# Reading mutations in a nanobody against a Streptomyces ANTAR protein

The target is an ANTAR domain-containing protein from Streptomyces.

Target sequence: MTQHEEPAEKIEELQAEVAQLRQALASHAVVDQAIGVVIALSGLTPERGWEVLRTVSQHTNIKLRDVARHVVRWPDAGSLPTDIRRALRRALVEARAVHGGRSLVDPDQRCRGRDGALSGKTE

Starting nanobody, numbered sequentially along the chain: QLQLVESGGGLVQAGGSMRLSCAASGFNDDWDFGWHRQAPGKQRELVAKIILLLTIYDDSVKGRFTISRDNTKNTVYLQMNSLKVEDTAVYYCAASRTESSRTYTYWGQGTQVTVSS

Co-folded model of the target and the binder:
């Protein structure tokens, strides 16, 4: 009767785990590459670059990984699909304005003078 | 009404500089802009393109030409330095946008650039 640890079963488990980790790393890599493209072109911080990509994904309803693939190919392809391009332009404009343009941009404040609370909120 | 109007072309000696302008009207923010050129007997070729923050140049003009855009004037520029005789061509402003499987391109009328030795 076998009471042995099945080395083949352990190897299968480890191989499945390695495959899952490799897939996770690959997904992370393309998003990280896309962040790199955004910050290289825009001068944003990595956190802001990630937020730009997330916003594009949210507004286009395209998965973040797929947005990232388009952005990574962008310098070589010389184009972006119009929906991604439009969302990217808007996200970049907003991210750069918040970074350095507070005195030039004042939010609509129909209630701001009365509330005061708006001064502490983030958008 | 979409319109592209180039200006700034003419005759220049080799080694000289020239700036082309392209006044764009009727184009919203979905359009990318670029410059192409066509020498006699040759096919029209891309010179430079600007896509949001990304600029792309043909290898033959890198380091000598600079594309830029002034959104407040709706104008696209091509600064051409260290001009060579082989830069002689008709230069066309182009506006393009890519939707799904189609690219739409509008062309200006072109402006002649002649570089004499």
């Amino acid at each position: 009767m076998t009471q042995h640890e099945e080395p083949a079963e352990k190897i299968e488990e480890l191989q499945a785990e390695v495959a899952q980790l490799r897939q996770a790393l690959a997904s992370h890599a393309v998003v990280d590459q896309a962040i790199g493209v955004v910050i290289a072109l825009s001068g944003l911080t990595p956190e802001r670059g990630w937020e730009v990509l997330r916003t594009v994904s949210q507004h286009t309803n395209i998965k973040l990984r797929d947005v990232a693939r388009h952005v990574v190919r962008w310098p070589d392809a010389g184009s972006l699909p119009t929906d991604i391009r439009r969302a990217l332009r808007r996200a970049l404009v907003e991210a750069r304005a918040v970074h350095g343009g507070r005195s030039l941009v004042d939010p609509d404040q129909r209630c701001r003078g009365r509330d005061g609370a708006l001064s502490g909120k983030t958008e | 009404q979409l319109q592209l109007v180039e200006s700034g072309g003419g005759l220049v000696q080799a080694g000289g500089s020239m700036r082309l302008s392209c006044a764009a009207s009727g184009f919203n923010d979905d359009w990318d802009f670029g410059w192409h050129r066509q020498a006699p007997g040759k096919q029209r070729e891309l010179v430079a393109k600007i896509i949001l923050l990304l600029t792309i140049y043909d290898d033959s003009v890198k380091g000598r030409f600079t594309i830029s855009r002034d959104n407040t004037k709706n104008t696209v520029y091509l600064q051409m330095n260290s001009l060579k005789v082989e830069d002689t061509a008709v230069y066309y402003c182009a506006a393009s946008r890519t939707e799904s499987s189609r690219t739409y391109t509008y062309w200006g009328q072109g402006t002649q650039v002649t570089v004499s030795s």

Every structure and outcome here is a computed prediction, and none is a measurement.

## T to D at position 103

Were the binder to carry T to D at position 103, how would it fare against the starting sequence?

Prediction: Likely on par. Neither side chain at this CDR3 position keeps hold of the target, which may be why the added charge matters little. The starting nanobody remains the parent sequence, on which the next design is built.

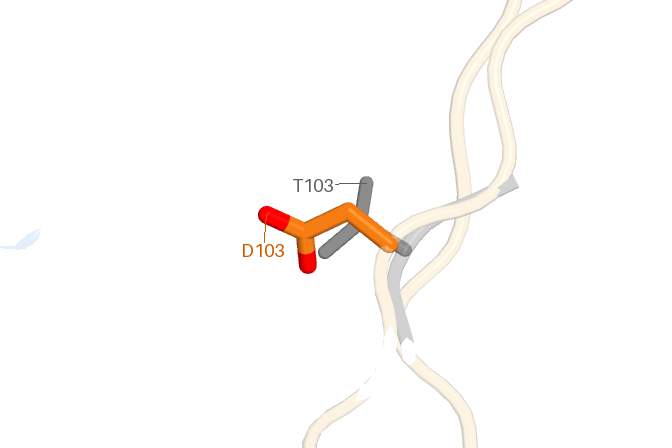
T to D at position 103, with the old side chain gray and the new one orange; target residues, blue in close-ups, are too distant to appear. Throughout, dashed lines are the polar contacts of just the one model drawn; only those that persist from model to model count as bonds in the text.

## D to N at position 30 and L to D at position 53

How do D to N at position 30 and L to D at position 53 look for binding?

Prediction: Very poor; computed binding deteriorates sharply. In the parent sequence, CDR1's D30 forms a salt bridge with target R86, and CDR2's L53 rests against target L41, S42 and L92. The variant cannot be placed reliably. Losing a charge pair and bringing a carboxylate to a greasy patch could both be costly, and neither mutation is kept.

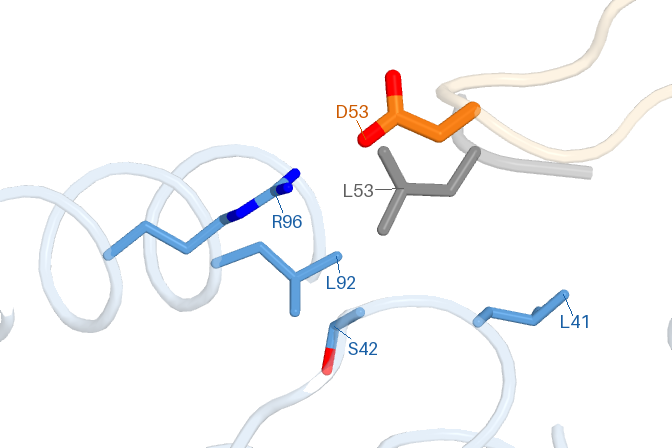
L to D at position 53, overlaid on the parent's pose beside target L41, S42, L92 and R96.

## I to V at position 56 and E to R at position 99

Does pairing I to V at position 56 with E to R at position 99 help or hurt?

Prediction: Hurts badly. Binder I56 lies against target G78 and binder E99 grazes target T82, but the variant has no dependable binding mode. Reversing a charge may be unwelcome on this arginine-rich target, although this design cannot separate that from the shortening at 56. Both are dropped.

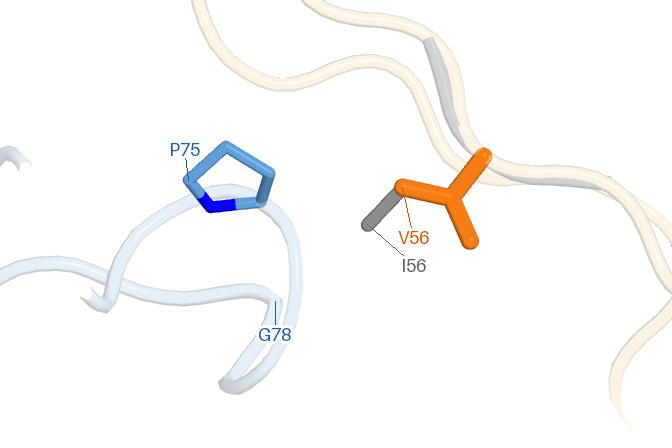
I to V at position 56, overlaid on the parent's pose near target P75 and G78.

## L to G at position 54 and S to G at position 101

With L to G at position 54 and S to G at position 101, does the binder still hold on as well?

Prediction: Yes, and it is expected to hold better. In CDR2, L54 leans on target L41, W74 and P75, whereas G54 only brushes L41. Position 101 has no lasting contact in either form.

The binder resettles: its D32 gains a hydrogen bond to target W74, and its L53 trades packing against target S42 for V38 and W74. Binder I51 and I56 leave target G78. Removing bulk may let neighboring residues seat better, but neither glycine can be credited alone. Both enter the parent sequence.

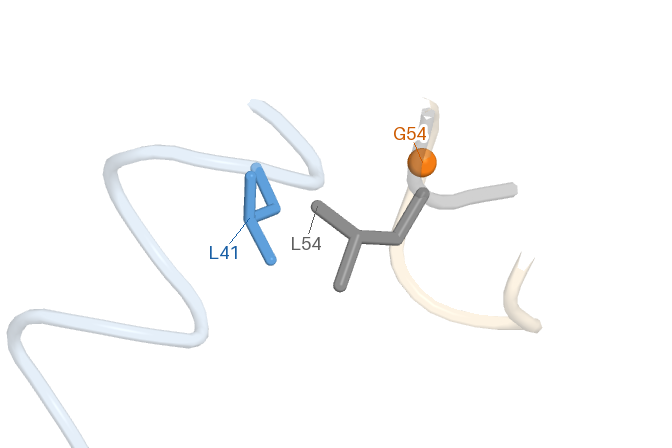
L to G at position 54 beside target L41, with the old binder overlaid on the new pose.

## F to L at position 27

How would a design with F to L at position 27 fare relative to the parent sequence?

Prediction: Likely worse. The binder moves, yet neither residue engages the target steadily, so contacts do not explain the loss. The aromatic ring may support the shape of CDR1. F27 stays.

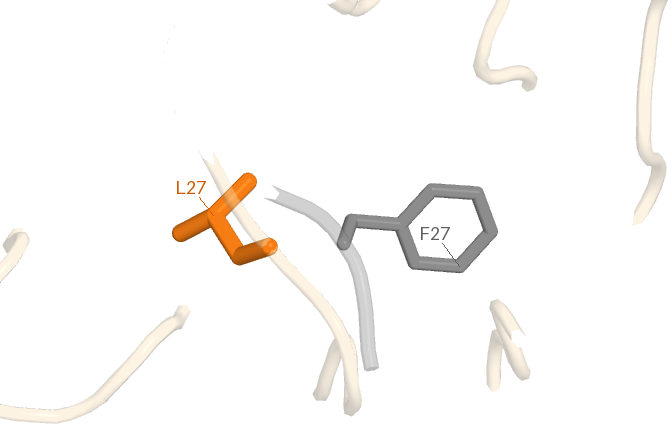
F to L at position 27, with no target residue near enough to draw.

## G to L at position 26

How does G to L at position 26 look for binding?

Prediction: Poor; modelled binding weakens. Again the binder shifts, with no stable contact at this CDR1 position before or after. Glycine allows backbone angles that leucine disfavors, so loop strain is one possible cause. G26 stays.

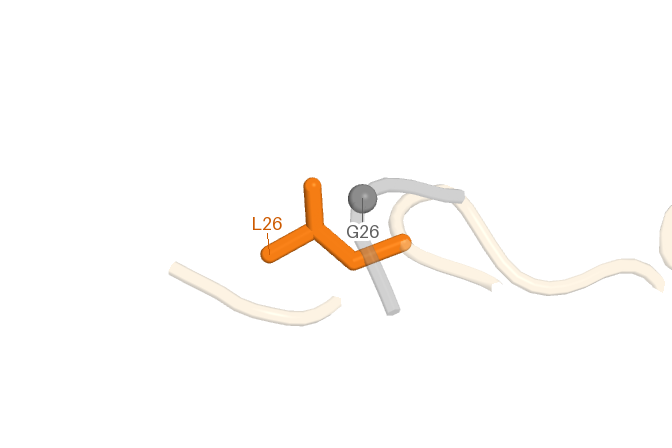
G to L at position 26, with no target residue in drawing range.

## T to N at position 98

Does T to N at position 98 help or hurt?

Prediction: Helps. In CDR3, T98 hydrogen-bonds to target S79, rests on P81 and bonds through its backbone to T82. N98 gives up target T82, keeps S79 and P81, and adds packing against L80.

As the binder adjusts, its T103 settles against target G78 and S79, hydrogen-bonding to the latter, and its R97 moves away from the like-charged target R86. A closer fit along this target loop and less repulsion plausibly explain the gain. N98 is carried forward.

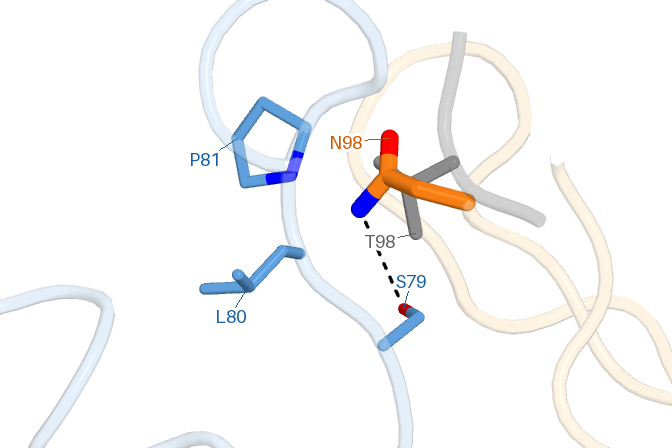
T to N at position 98, with target S79, L80 and P81.

## L to Y at position 53

With L to Y at position 53, does the binder still hold on as well?

Prediction: No, it is expected to hold far less well. Binder L53 now nestles among target V38, L41, W74 and L92, with a backbone hydrogen bond to S42. Tyrosine yields no trustworthy placement, suggesting that its large, polar-tipped ring does not fit this hydrophobic site. L53 is retained.

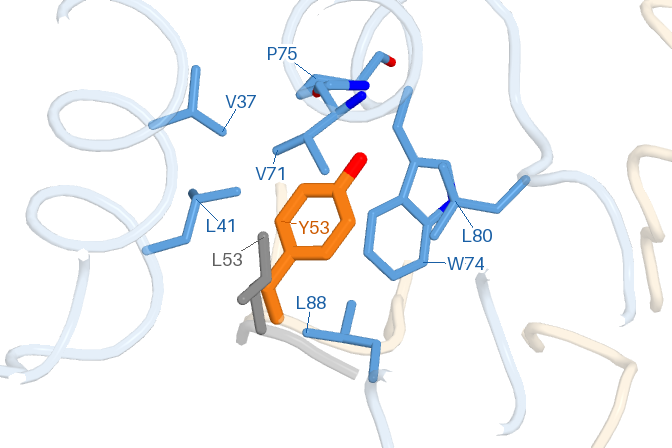
L to Y at position 53, overlaid on the parent's pose among target residues including V37, L41, W74 and L88.

## T to R at position 103

Were the binder to carry T to R at position 103, how would it compare with the parent sequence?

Prediction: Likely far worse. Binder T103 has become an interface residue, lying against target G78 and S79 and hydrogen-bonding to S79 and the A77 backbone. The variant finds no convincing pose. Arginine is probably too long for this close approach, and its charge may add repulsion. T103 stays.

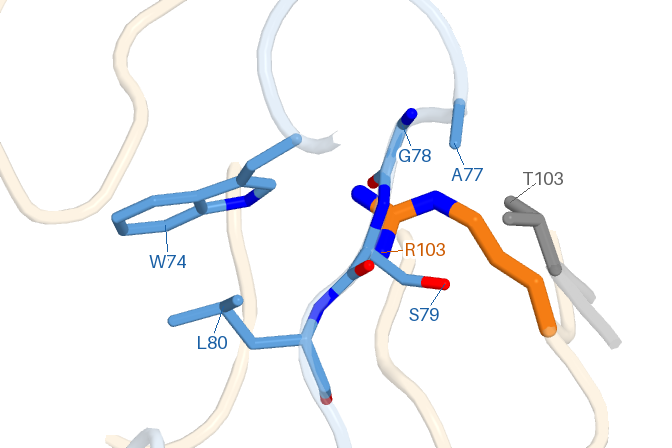
T to R at position 103, overlaid on the parent's pose by target W74 and A77 through L80.

## I to V at position 51

How does I to V at position 51 look for binding?

Prediction: Very poor; computed binding falls steeply. In CDR2, I51 presses against target W74, and with valine the complex becomes uncertain. Valine is one carbon smaller and may fail to fill the space beside the indole ring. The mutation is discarded.

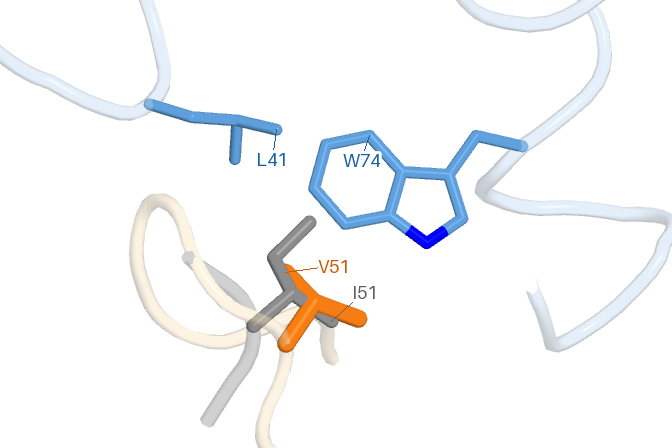
I to V at position 51, with target L41 and W74.

## I to L at position 51

Does I to L at position 51 help or hurt?

Prediction: Helps. Binder L51 keeps the contact with target W74 and also reaches P75. In the adjusted pose, binder D32 lies against target W74, binder K49 hydrogen-bonds to the target P75 backbone, and the binder D30 backbone bonds to target R85. Binder T103 loses its packing against target G78.

Leucine matches isoleucine in size but branches farther from the backbone, so shape appears to matter here. L51 joins the parent sequence.

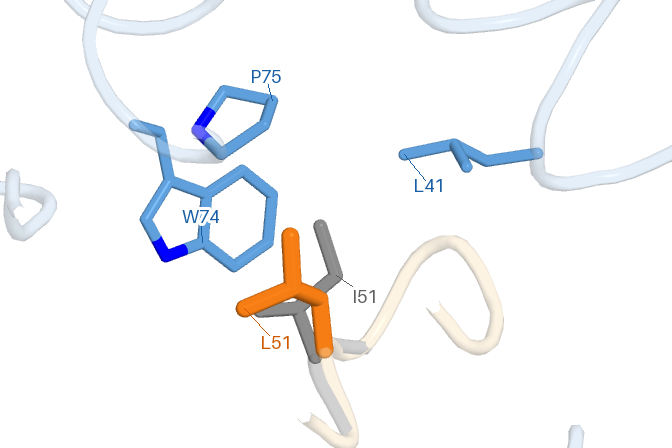
I to L at position 51 near target L41, W74 and P75, with the old binder overlaid on the new pose.

## T to S at position 103

With T to S at position 103, does the design grip the target as well as before?

Prediction: No, its modelled grip is weaker. Binder T103 both rests on target S79 and hydrogen-bonds to it, while serine only skims it. Hydrogen bonds from binder N98 to target S79 and from the binder D30 backbone to target R85 also disappear. Threonine's methyl group may supply packing and orient the hydroxyl. T103 is retained.

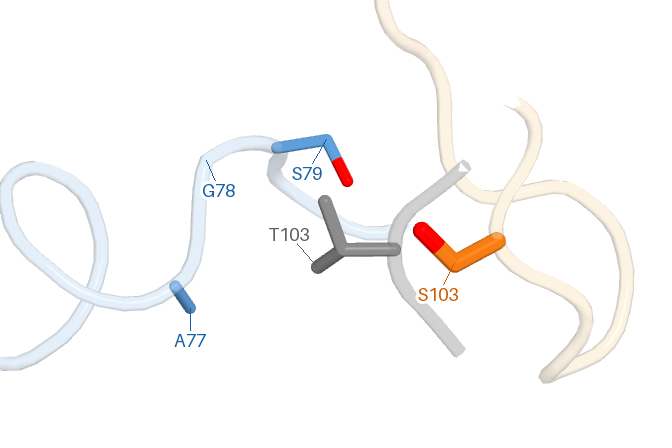
T to S at position 103, with target A77, G78 and S79.

## I to V at position 56

How would I to V at position 56, on its own, fare against the parent sequence?

Prediction: Likely on par. Both side chains touch target L41 and P75. Binder K49 gains a hydrogen bond to the target W74 backbone, while binder D30 loses its backbone bond to target R85. This tolerance points toward R99 as the trouble in the earlier pair, though the parent sequence has since changed. I56 stays.

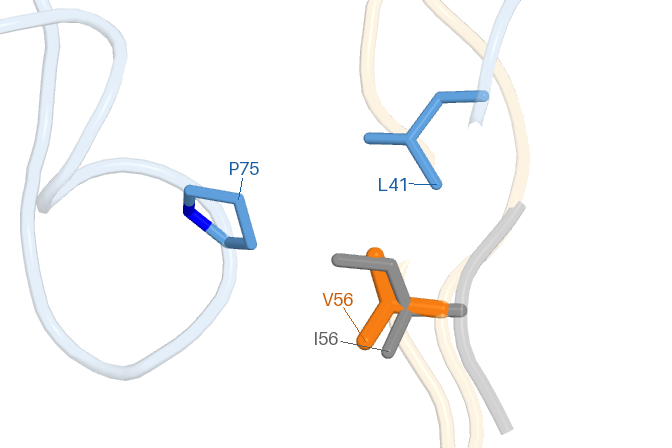
I to V at position 56, with target L41 and P75.

## D to Y at position 29

How does D to Y at position 29 look for binding?

Prediction: Very poor; expected binding drops greatly. Binder D29 hydrogen-bonds through its backbone to target R85, and the variant has no reliable placement. Tyrosine could in principle make that bond, so the loss more likely reflects added bulk or a missing negative charge near the target's arginines. D29 is kept.

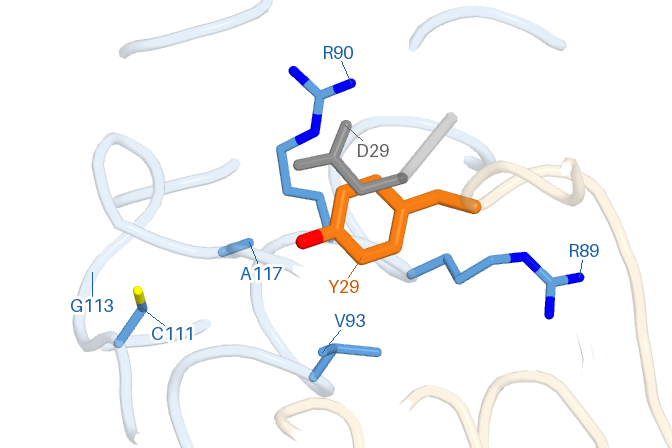
D to Y at position 29, with target residues including R89, R90, V93 and C111.

## L to V at position 53 and N to P at position 98

Does combining L to V at position 53 with N to P at position 98 help or hurt?

Prediction: Hurts severely. Binder L53 fills the site lined by target V38, L41, W74 and L92, with backbone bonds to S42 and R96. Binder N98 follows target S79 through P81. No credible pose emerges for the variant. Valine may fall short, and proline lacks asparagine's hydrogen-bonding amide, but their effects cannot be separated. Neither is kept.

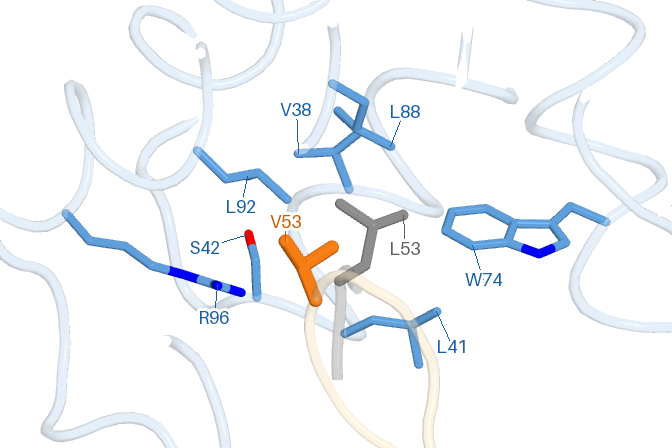
L to V at position 53, overlaid on the parent's pose among target residues including V38, L41, W74 and L92.

## N to D at position 28

With N to D at position 28, does the binder still hold on as well?

Prediction: Yes, it is expected to hold about as well. Neither form of this CDR1 residue has a persistent partner. The binder D30 backbone bond to target R85 and binder N98's packing against target S79 slip away at no evident cost. The parent sequence is unchanged.

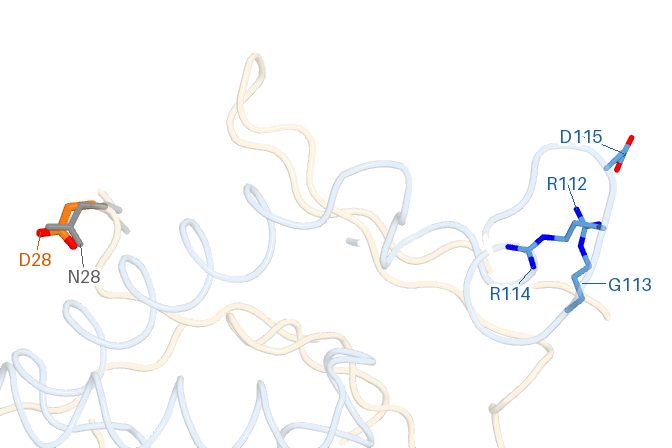
N to D at position 28, with target R112, G113, R114 and D115.

## F to V at position 33 and E to P at position 99

Were the binder to carry F to V at position 33 and E to P at position 99, how would it fare?

Prediction: Likely far worse than the parent sequence. Neither original residue holds the target; V33 does not either, and P99 just grazes target T82. Yet CDR2 loosens: L51 leaves target P75, L53 loses its backbone bond to target S42, and I56 leaves target L41. Either mutation could be disturbing how the loops are supported. Both are dropped.

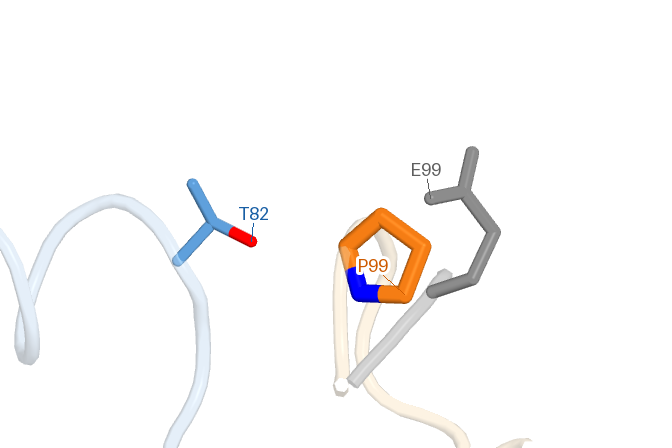
E to P at position 99, with target T82.

## T to E at position 105

How does T to E at position 105 look for binding?

Prediction: Very poor; computed binding is much weaker. T105 in CDR3 has no regular target partner, and the variant cannot be positioned with confidence. The contacts leave this unexplained, but added negative charge evidently does not suit every position. T105 stays.

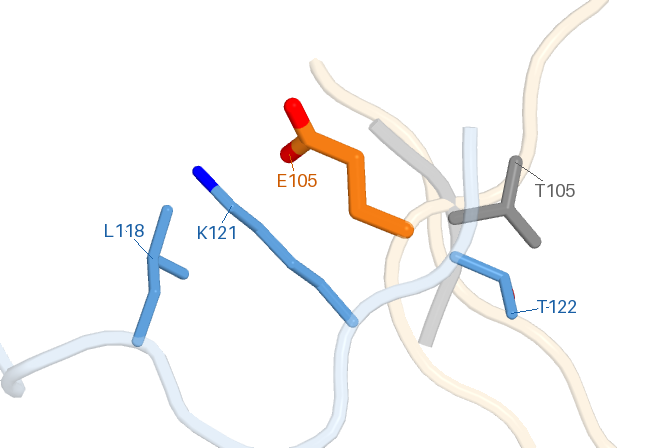
T to E at position 105, overlaid on the parent's pose near target L118, K121 and T122.

## Y to N at position 106

Does Y to N at position 106 help or hurt?

Prediction: Neither. This CDR3 position makes no sustained contact with either side chain. As the binder shifts, its D29 gains packing against target R89 and its D30 loses the backbone bond to target R85, changes that may offset each other. Y106 stays.

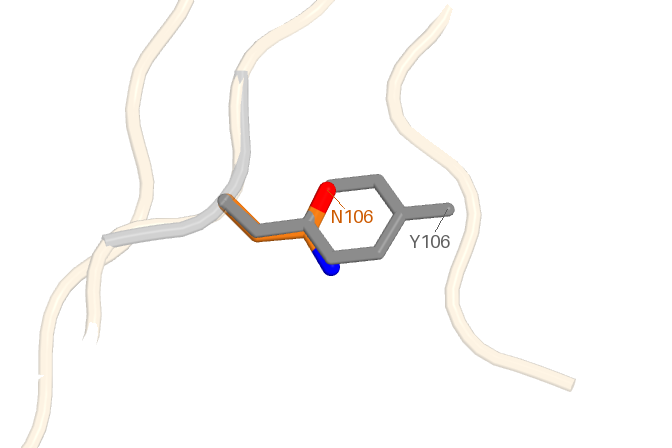
Y to N at position 106, with no target residue close enough to show.

## The resulting design

The best design carries I to L at position 51, L to G at position 54, T to N at position 98 and S to G at position 101. It is predicted to bind far better than the starting nanobody, and its interface is modelled with confidence.

Final sequence: QLQLVESGGGLVQAGGSMRLSCAASGFNDDWDFGWHRQAPGKQRELVAKILLLGTIYDDSVKGRFTISRDNTKNTVYLQMNSLKVEDTAVYYCAASRNESGRTYTYWGQGTQVTVSS

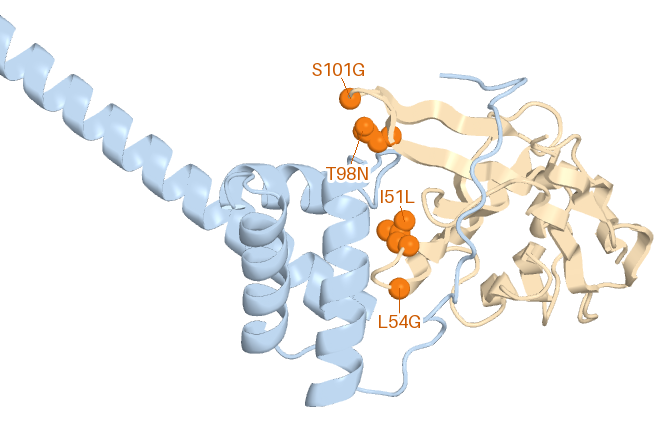
The whole final complex, with the target pale blue, the binder pale orange and side chains that differ from the start as orange spheres.

## What this target wants from a binder

The predictions favor well-fitted aliphatic side chains in CDR2. L51 covers target W74 and P75, L52 meets target W74, R85, L88 and R89, and L53 sits among target V38, L41, W74 and L92. Position 56 accepts isoleucine or valine, and glycine at 54 is favored at least alongside glycine at 101.

They also favor an acidic CDR1, where D30 and D32 pair with target R86 and R85 respectively, D32 hydrogen-bonds to target W74, and the backbone from D29 to W31 holds target R85. In CDR3, the compact polar side chains of N98 and T103 suit the target loop around S79.

The predictions argue against valine at 51, tyrosine at 29 or 53, and arginine or serine at 103 once that position meets the target. Aspartate and valine at 53 are also suspect, though each appears only in a pair. Lack of contact does not make a position free to change, since mutations of binder G26, F27 and T105 all weaken predicted binding.